A nanobody for the helical face of an XRE family regulator

How do you cover a greasy patch that is surrounded by charges? That is the problem posed by this site on a bacterial XRE family transcriptional regulator. Its helices display valine, isoleucine and methionine among acidic and basic side chains, which are costly to bury without a polar partner.

The target sequence: MSRELQNSPDILARAFGDVLRSVRKERGLSQEELGDESGYHRTYVSLLERGLKSPSLQTIFQLAHALNTPPSKLLADVEGVMREMTP

The starting binder, a 120-residue nanobody: QVQLQESGGGLVQAGGSLRLSCAASGSNVTFFVMGWYRQAPGKEREQVAGIMRSGLAVYADSVKGRFTISRDNDTVYLQMNSLKPEDTAVYYCAAVSFSPSDSSSIKRYWGQGTQVTVSS

A model of the two together, with the target as the first chain:
């Protein structure tokens, strides 16, 4: 039960997407601008933000760099969302 | 400042239904997760349900299949069906954000609570 919930790709991917979108908007970037800065097409950024794709470690670092935020901070926020989604 | 306003509590007979709602407001604040907690007399406050901005929801085992959480922007709802006397509690709305200036700090905000009483 708890292992399934903690390791569910849907929950993690959606948490990452929510955090990514929030930080991107805080920085005033469009999905296209974030894509250009990180080396990804805007469609892929959109899929990530909707939780429809899981990013690789390399992808996380490239996105964090483009957002001028540490990858560790990005992931800490993701962990915070995950903790609130575990009743 | 963040404000959470609950409504919809009350007295209902076992097997009945109630719908709770909670509106959260605050300038320049994104609420990543919203949800409901409850606290019965003499017990610890427990999470009942939570919902992400994307709509993904989780539920406590004790309410799964009977309660449905939903969200429209910064307003969260809890549809409570097939209510049991064991559901009697004060229900609290909760909203979770990260400060733009201190994103390592998770902040959970609470409503004032609304009483739900289920009589047999």

Every structure and binding effect here is computed, not measured. Residues are numbered sequentially along each chain, not by an antibody scheme. Substitutions are always in the binder, and each mutant is compared with the parent, the best design so far.

Mutant 1. Binder L56 in CDR2 rests on target I11 and R14, and I106 in CDR3 on target G80. How does L56I with I106L compare with the parent? Result: it is predicted to outperform it, and becomes the parent. I56 keeps only target I11, while L106 adds target D77 and binder F98 trades target V81 for S22 and V23. A better seated CDR3 may help, though neither substitution is tested alone.

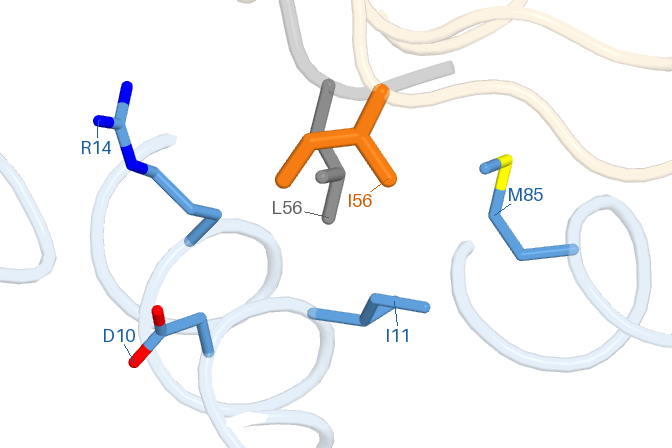
L56I near target I11 and R14, with the old side chain gray, the new one orange and target residues blue. Here and below, any dashes link polar atoms that lie close in one sampled model; a bond that most other predictions lack is treated as absent in the text.

Mutant 2. F32 in CDR1 covers target D18, V19, S22 and V81, and M52 in CDR2 spans target R14, A15 and M85. Would F32L with M52L bind any differently? Result: yes, more weakly in the prediction. L32 retains target D18 and V81, and L52 only M85. Leucine may lack the reach that lets methionine bridge two helices.

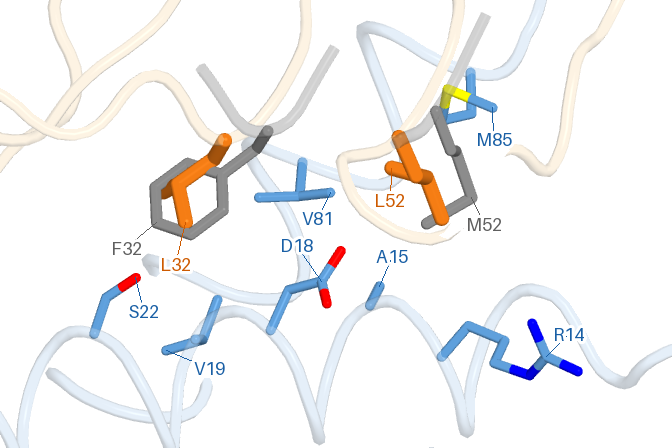
M52L and F32L among target R14, A15, D18, V81 and M85.

Mutant 3. V58 in CDR2 lies against target M85 and P87, and F98 in CDR3 against target S22, V23 and D77. Do V58E and F98L leave binding unchanged? Result: no, predicted binding goes down. Both positions keep their partners, but hydrogen bonds vanish from binder Y37 to target E84 and from binder S103 to target E26. Placing a charge against nonpolar side chains may also be costly.

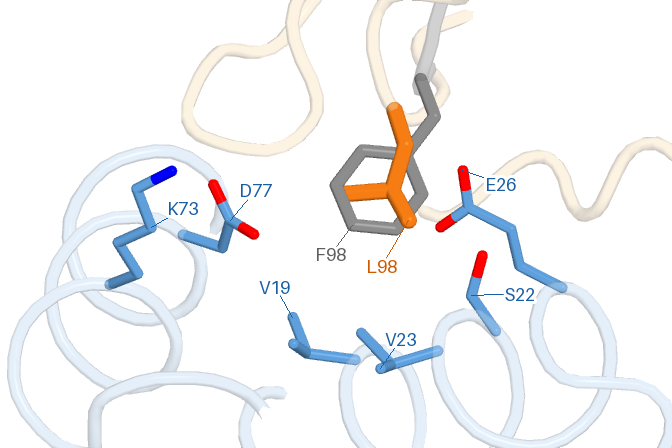
F98L beside target S22, V23 and D77.

Mutant 4. F32 still covers target D18, V19, S22 and V81, while A57 in CDR2 only grazes target M85. Does F32L with A57P make a better binder? Result: yes, it is predicted to, and both substitutions carry forward. L32 touches only target V81, which binder V33 and M52 now also reach. Proline may steady the loop. Since F32L appears here too, M52L looks the likelier liability in mutant 2.

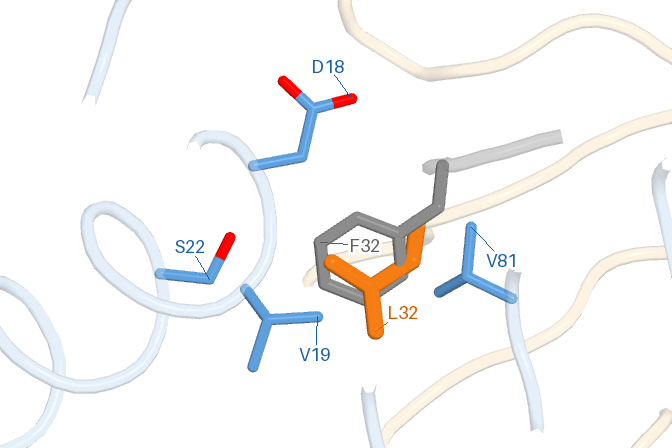
F32L facing target D18, V19, S22 and V81.

Mutant 5. T30 in CDR1 brushes target S22, and S104 in CDR3 brushes target K73 and D77. Is T30G with S104T favourable or unfavourable for binding? Result: favourable, as modelled, and this becomes the parent. G30 has no steady contact, but T104 packs against and hydrogen bonds to target K73, and binder V29 gains target K25 and E26. Glycine may let CDR1 settle while threonine anchors CDR3.

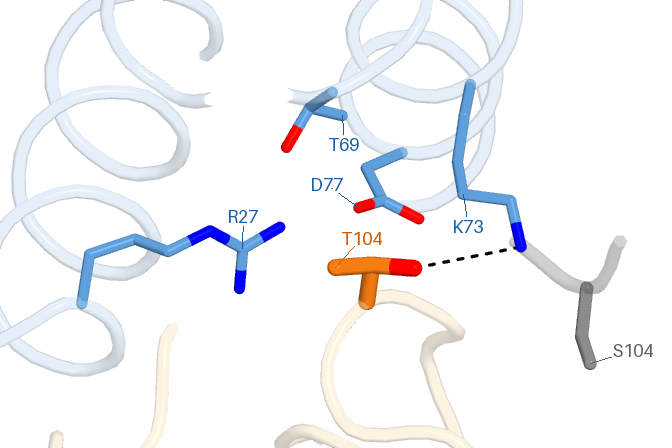
S104T near target K73 and D77, with the old binder laid onto the new pose.

Mutant 6. R53 in CDR2 forms a salt bridge with target D18 but sits near the like charge of target R21, and T104 holds target K73. Is R53E with T104S likely to gain or lose affinity? Result: it is expected to lose affinity. E53 pairs with target R21 and now faces D18, swapping one repulsion for another. S104 makes a backbone hydrogen bond with target K73, which loses its packing there and its salt bridge to binder D102. That looser grip may contribute.

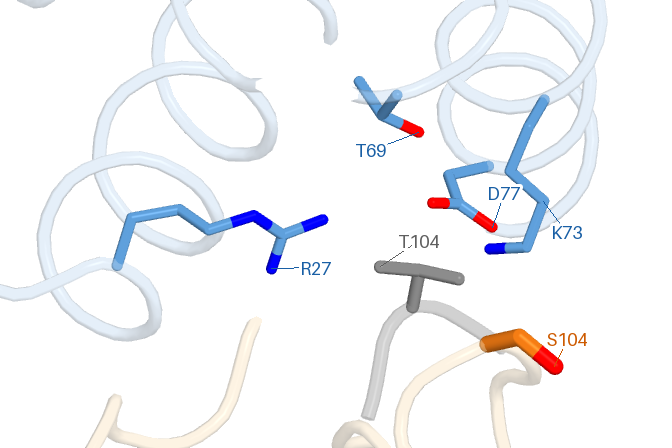
T104S near target K73 and D77.

Mutant 7. V33 in CDR1 contacts target V81 and E84, R53 pairs with target D18, and S105 in CDR3 skims target K73 and D77. How do V33T, R53G and S105G together compare with the parent? Result: predicted affinity falls far short. The binder shifts, T33 loses target V81, and G53 offers D18 only a backbone hydrogen bond. Lost nonpolar contact and two more flexible glycines plausibly loosen the fit.

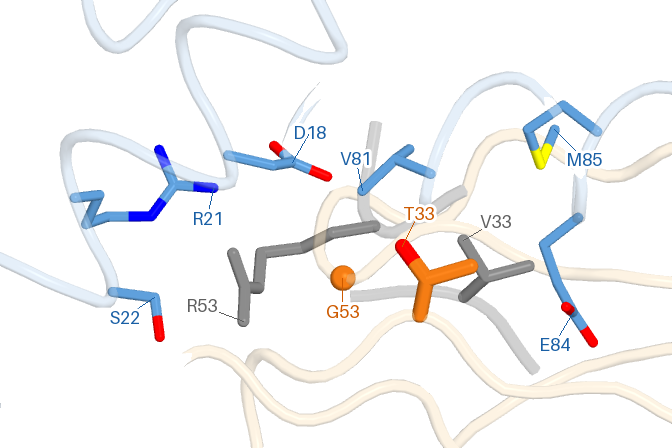
V33T and R53G with target D18, R21, V81 and E84.

Mutant 8. V29 touches target S22, K25 and E26, I56 touches target I11 and R14, and V58 touches target M85 and P87. Would V29L, I56T and V58S alter binding? Result: yes, it is computed to be much weaker. L29 disengages, while T56 and S58 gain hydrogen bonds but give up target I11 and P87. The polar bonds apparently do not repay the lost packing.

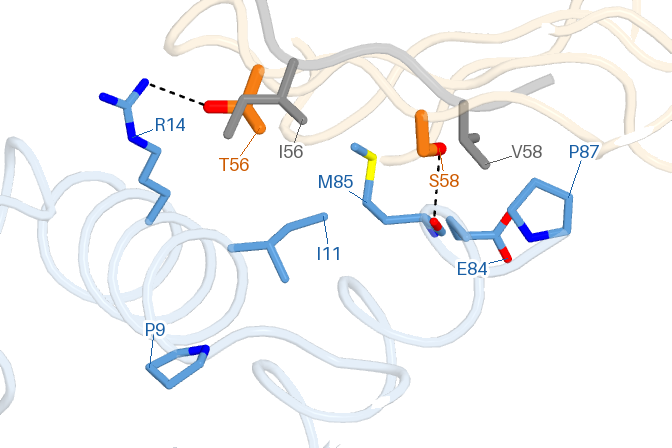
I56T and V58S with target I11, R14, M85 and P87.

Mutant 9. In CDR3, L106 sits on target D77 and G80, and R108 forms a salt bridge with target E84. Do L106Y and R108E leave binding unchanged? Result: no, predicted binding drops sharply. No reliable bound arrangement emerges, so the new contacts are unknown. Glutamate would probably repel target E84, and tyrosine may crowd the helix.

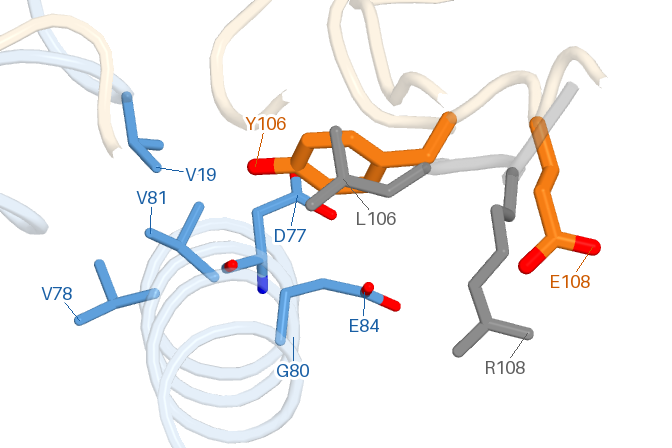
L106Y and R108E laid onto the parent's pose, near target D77, G80 and E84.

Mutant 10. V33 meets target V81 and E84, and R53 pairs with target D18. Is the V33I, R53Y version a better binder? Result: no, the two are predicted to be on par, and the parent stays. I33 adds target M85, and Y53 lies against target D18 and R21. Extra packing and relief from repulsion may offset the missing salt bridge.

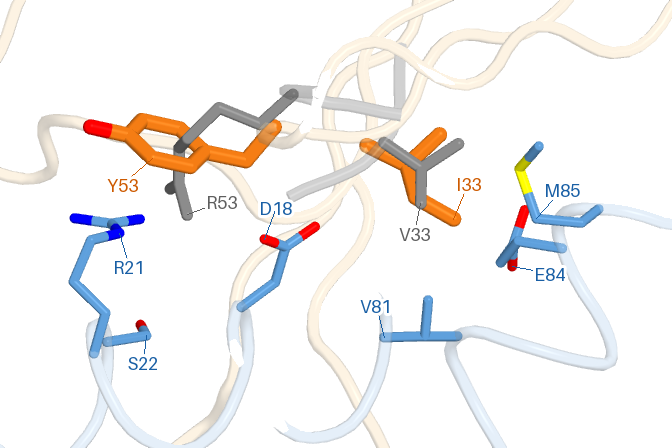
V33I and R53Y with target D18, R21, V81, E84 and M85.

Mutant 11. G50 in CDR2 scarcely reaches target M85, while M52 spans target R14, A15 and M85. Is G50Y with M52Q favourable or unfavourable? Result: strongly unfavourable in the prediction. The binder cannot be placed with confidence. There may be no room for a ring at position 50, and glutamine brings an amide into a largely nonpolar contact.

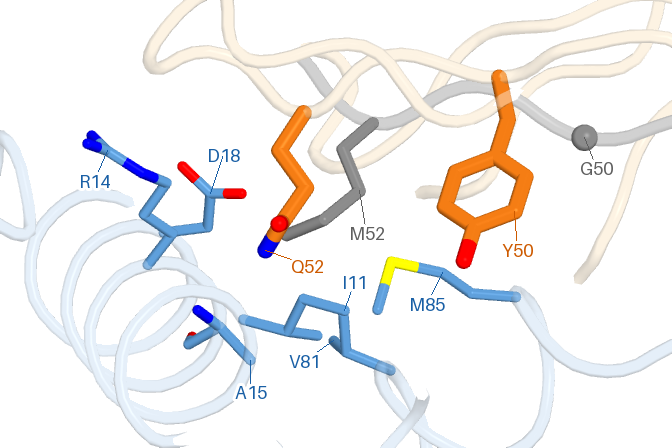
M52Q and G50Y near target R14, A15 and M85.

Mutant 12. M52 shares target M85 with binder V58, which also touches target P87. Is M52Q with V58F likely to gain or lose affinity? Result: it is expected to lose a great deal. F58 keeps both partners, but Q52 lets go of target R14 and A15. Two heavy losses now include M52Q, which casts suspicion on it without isolating it.

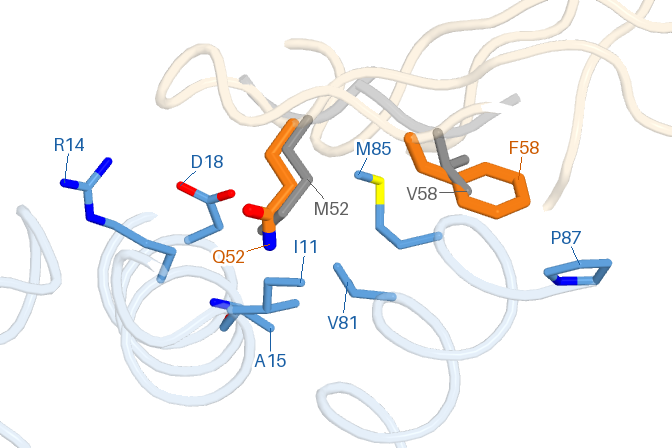
M52Q and V58F with target R14, A15, M85 and P87.

Mutant 13. M52 contacts target R14, A15 and M85, R53 pairs with target D18, and T104 holds target K73. How do M52I, R53I and T104D together measure up? Result: modelled affinity falls short of the parent's. I52 misses target A15, and I53 touches D18 without a salt bridge. D104 contacts target K73 but forms no ion pair, and binder D102 loses its own. Any of these losses could contribute.

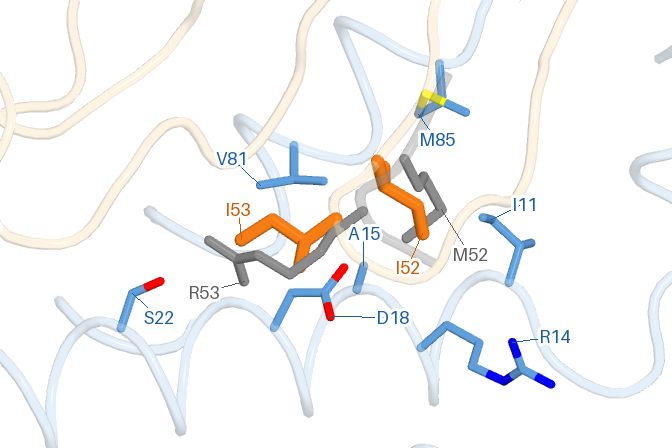
M52I and R53I with target R14, A15, D18 and M85.

Mutant 14. L32 lies on target D18, V19 and V81, and its neighbour V33 on target V81 and E84. Would L32G with V33L bind any differently? Result: yes, far more weakly, by prediction. G32 hardly meets the target, and L33 retains only target E84. With both positions off target V81, the nonpolar centre is probably poorly filled.

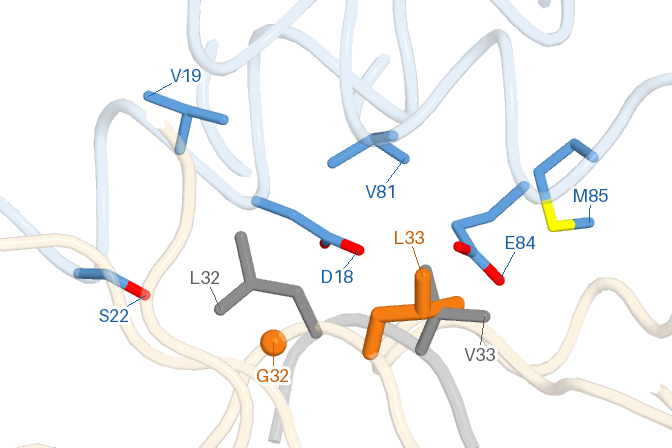
L32G and V33L facing target D18, V19, V81 and E84.

Mutant 15. I56 rests on target I11 and R14, and V58 on target M85 and P87. Do I56L and V58T leave binding unchanged? Result: yes, predicted binding is essentially unchanged, and the parent is kept. All four contacts survive, and T58 adds a hydrogen bond to the backbone of target M85. Unlike serine, threonine preserves valine's branched shape, which may be why it is tolerated.

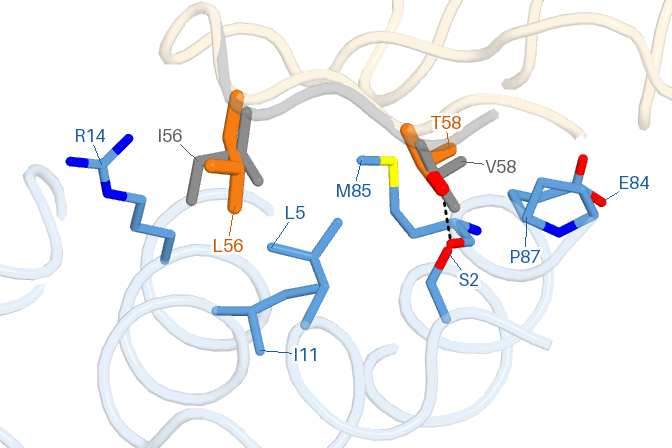
V58T and I56L with target I11, R14, M85 and P87.

Mutant 16. V29 touches target S22, K25 and E26, F98 touches target S22 and V23, and L106 touches target D77 and G80. Do V29D, F98Y and L106I make a better binder? Result: yes, according to the prediction, and all three carry forward. D29 forms salt bridges with target R21 and K25, Y98 adds target E26, and I106 adds target V81. Matching the basic patch is an attractive explanation, though the credit cannot be divided.

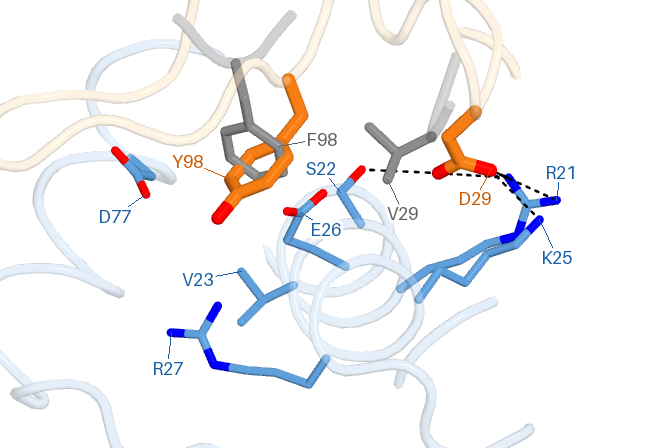
V29D and F98Y with target R21, S22, V23, K25 and E26.

Mutant 17. D29 pairs with target R21 and K25, and T104 now hydrogen bonds to target D77. Is D29H with T104Q favourable or unfavourable? Result: neither, as the computed effect looks neutral, and the parent stays. H29 leans on target K25 and hydrogen bonds to E26, while Q104 reaches target A76 and bonds to R83. These contacts may compensate for the lost salt bridges.

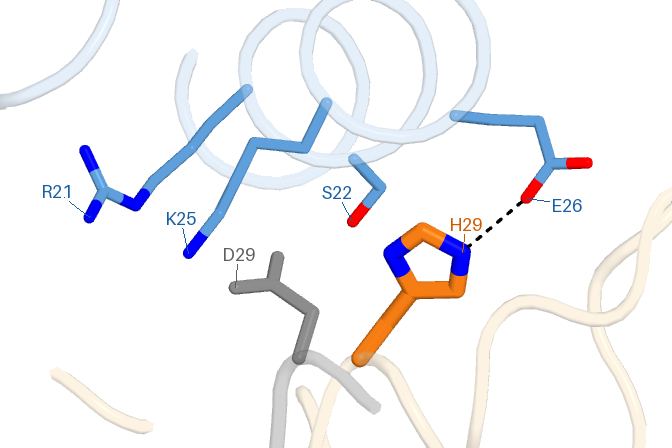
D29H beside target R21, K25 and E26.

Mutant 18. M52 now spans target I11, R14, A15 and M85, and V96 in CDR3 touches target E84. Is M52F with V96Y likely to gain or lose affinity? Result: a large loss is predicted. F52 keeps the same partners and Y96 adds a hydrogen bond to target E84, yet binder V33 loses that glutamate and binder R53 loses its salt bridge with target D18. The rings may push their neighbours out of place.

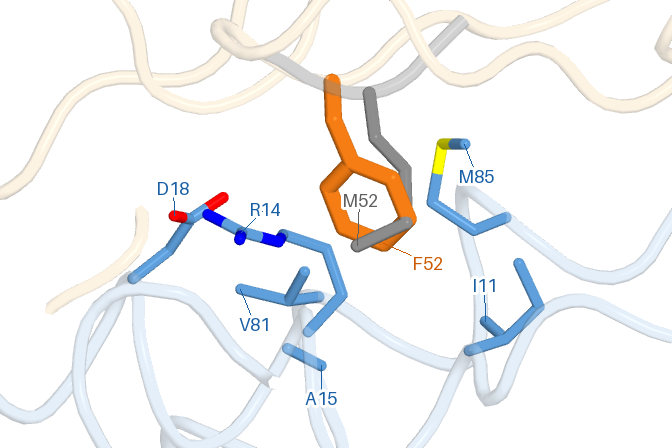
M52F among target I11, R14, A15 and M85.

Mutant 19. In CDR3, D102 now only grazes target K73, while R108 pairs with target E84. How does D102W with R108G compare with the parent? Result: it is predicted to fall short. W102 remains marginal, G108 has no lasting contact, and binder M52 loses target I11. The missing salt bridge is the likeliest cause, consistent with mutant 9.

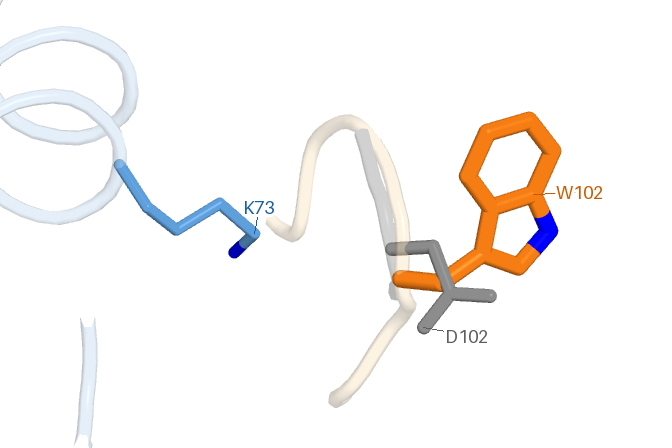
D102W near target K73.

The best design is mutant 16, predicted to bind far better than the start, with a confidently modelled interface. It carries V29D, T30G, F32L, L56I, A57P, F98Y and S104T, and position 106 is back to isoleucine.

Its sequence: QVQLQESGGGLVQAGGSLRLSCAASGSNDGFLVMGWYRQAPGKEREQVAGIMRSGIPVYADSVKGRFTISRDNDTVYLQMNSLKPEDTAVYYCAAVSYSPSDSTSIKRYWGQGTQVTVSS

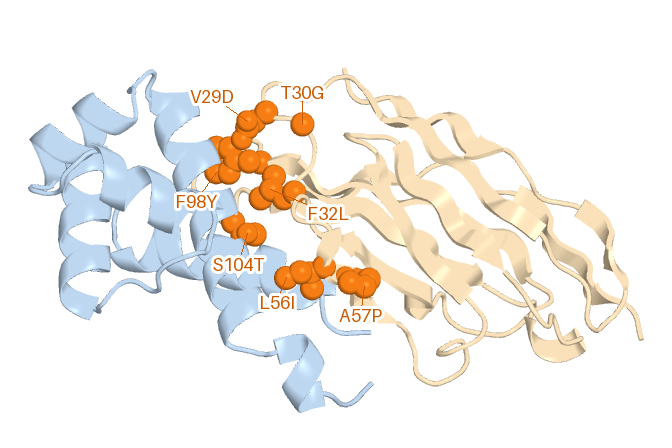
The final complex, with the target pale blue, the binder pale orange and side chains that differ from the start as orange spheres.

So what does this target want? At the centre, the predictions favour nonpolar side chains of moderate size. Binder M52 reaches target I11, R14, A15 and M85, and every mutant replacing it fares worse, although always alongside other substitutions. Around it, the binder does well with leucine at 32, valine or isoleucine at 33, leucine or isoleucine at 56 and 106, and valine or threonine at 58. An aromatic ring at 98 covers target S22 and V23, while binder G30 and P57 may help by shaping their loops.

At the rim, the predictions favour polar partners: binder R108 for target E84, binder D29 for target R21 and K25, binder R53 for target D18, and binder T104 near target K73 and D77. There is some latitude here, since H29, Y53 and Q104 each appear in a neutral mutant. The changes to avoid, as far as these combined substitutions can show, are removing the positive charge at binder position 108, crowding 50, 52 or 96 with rings, and trading central packing for glycine or polar groups that no longer fill the space.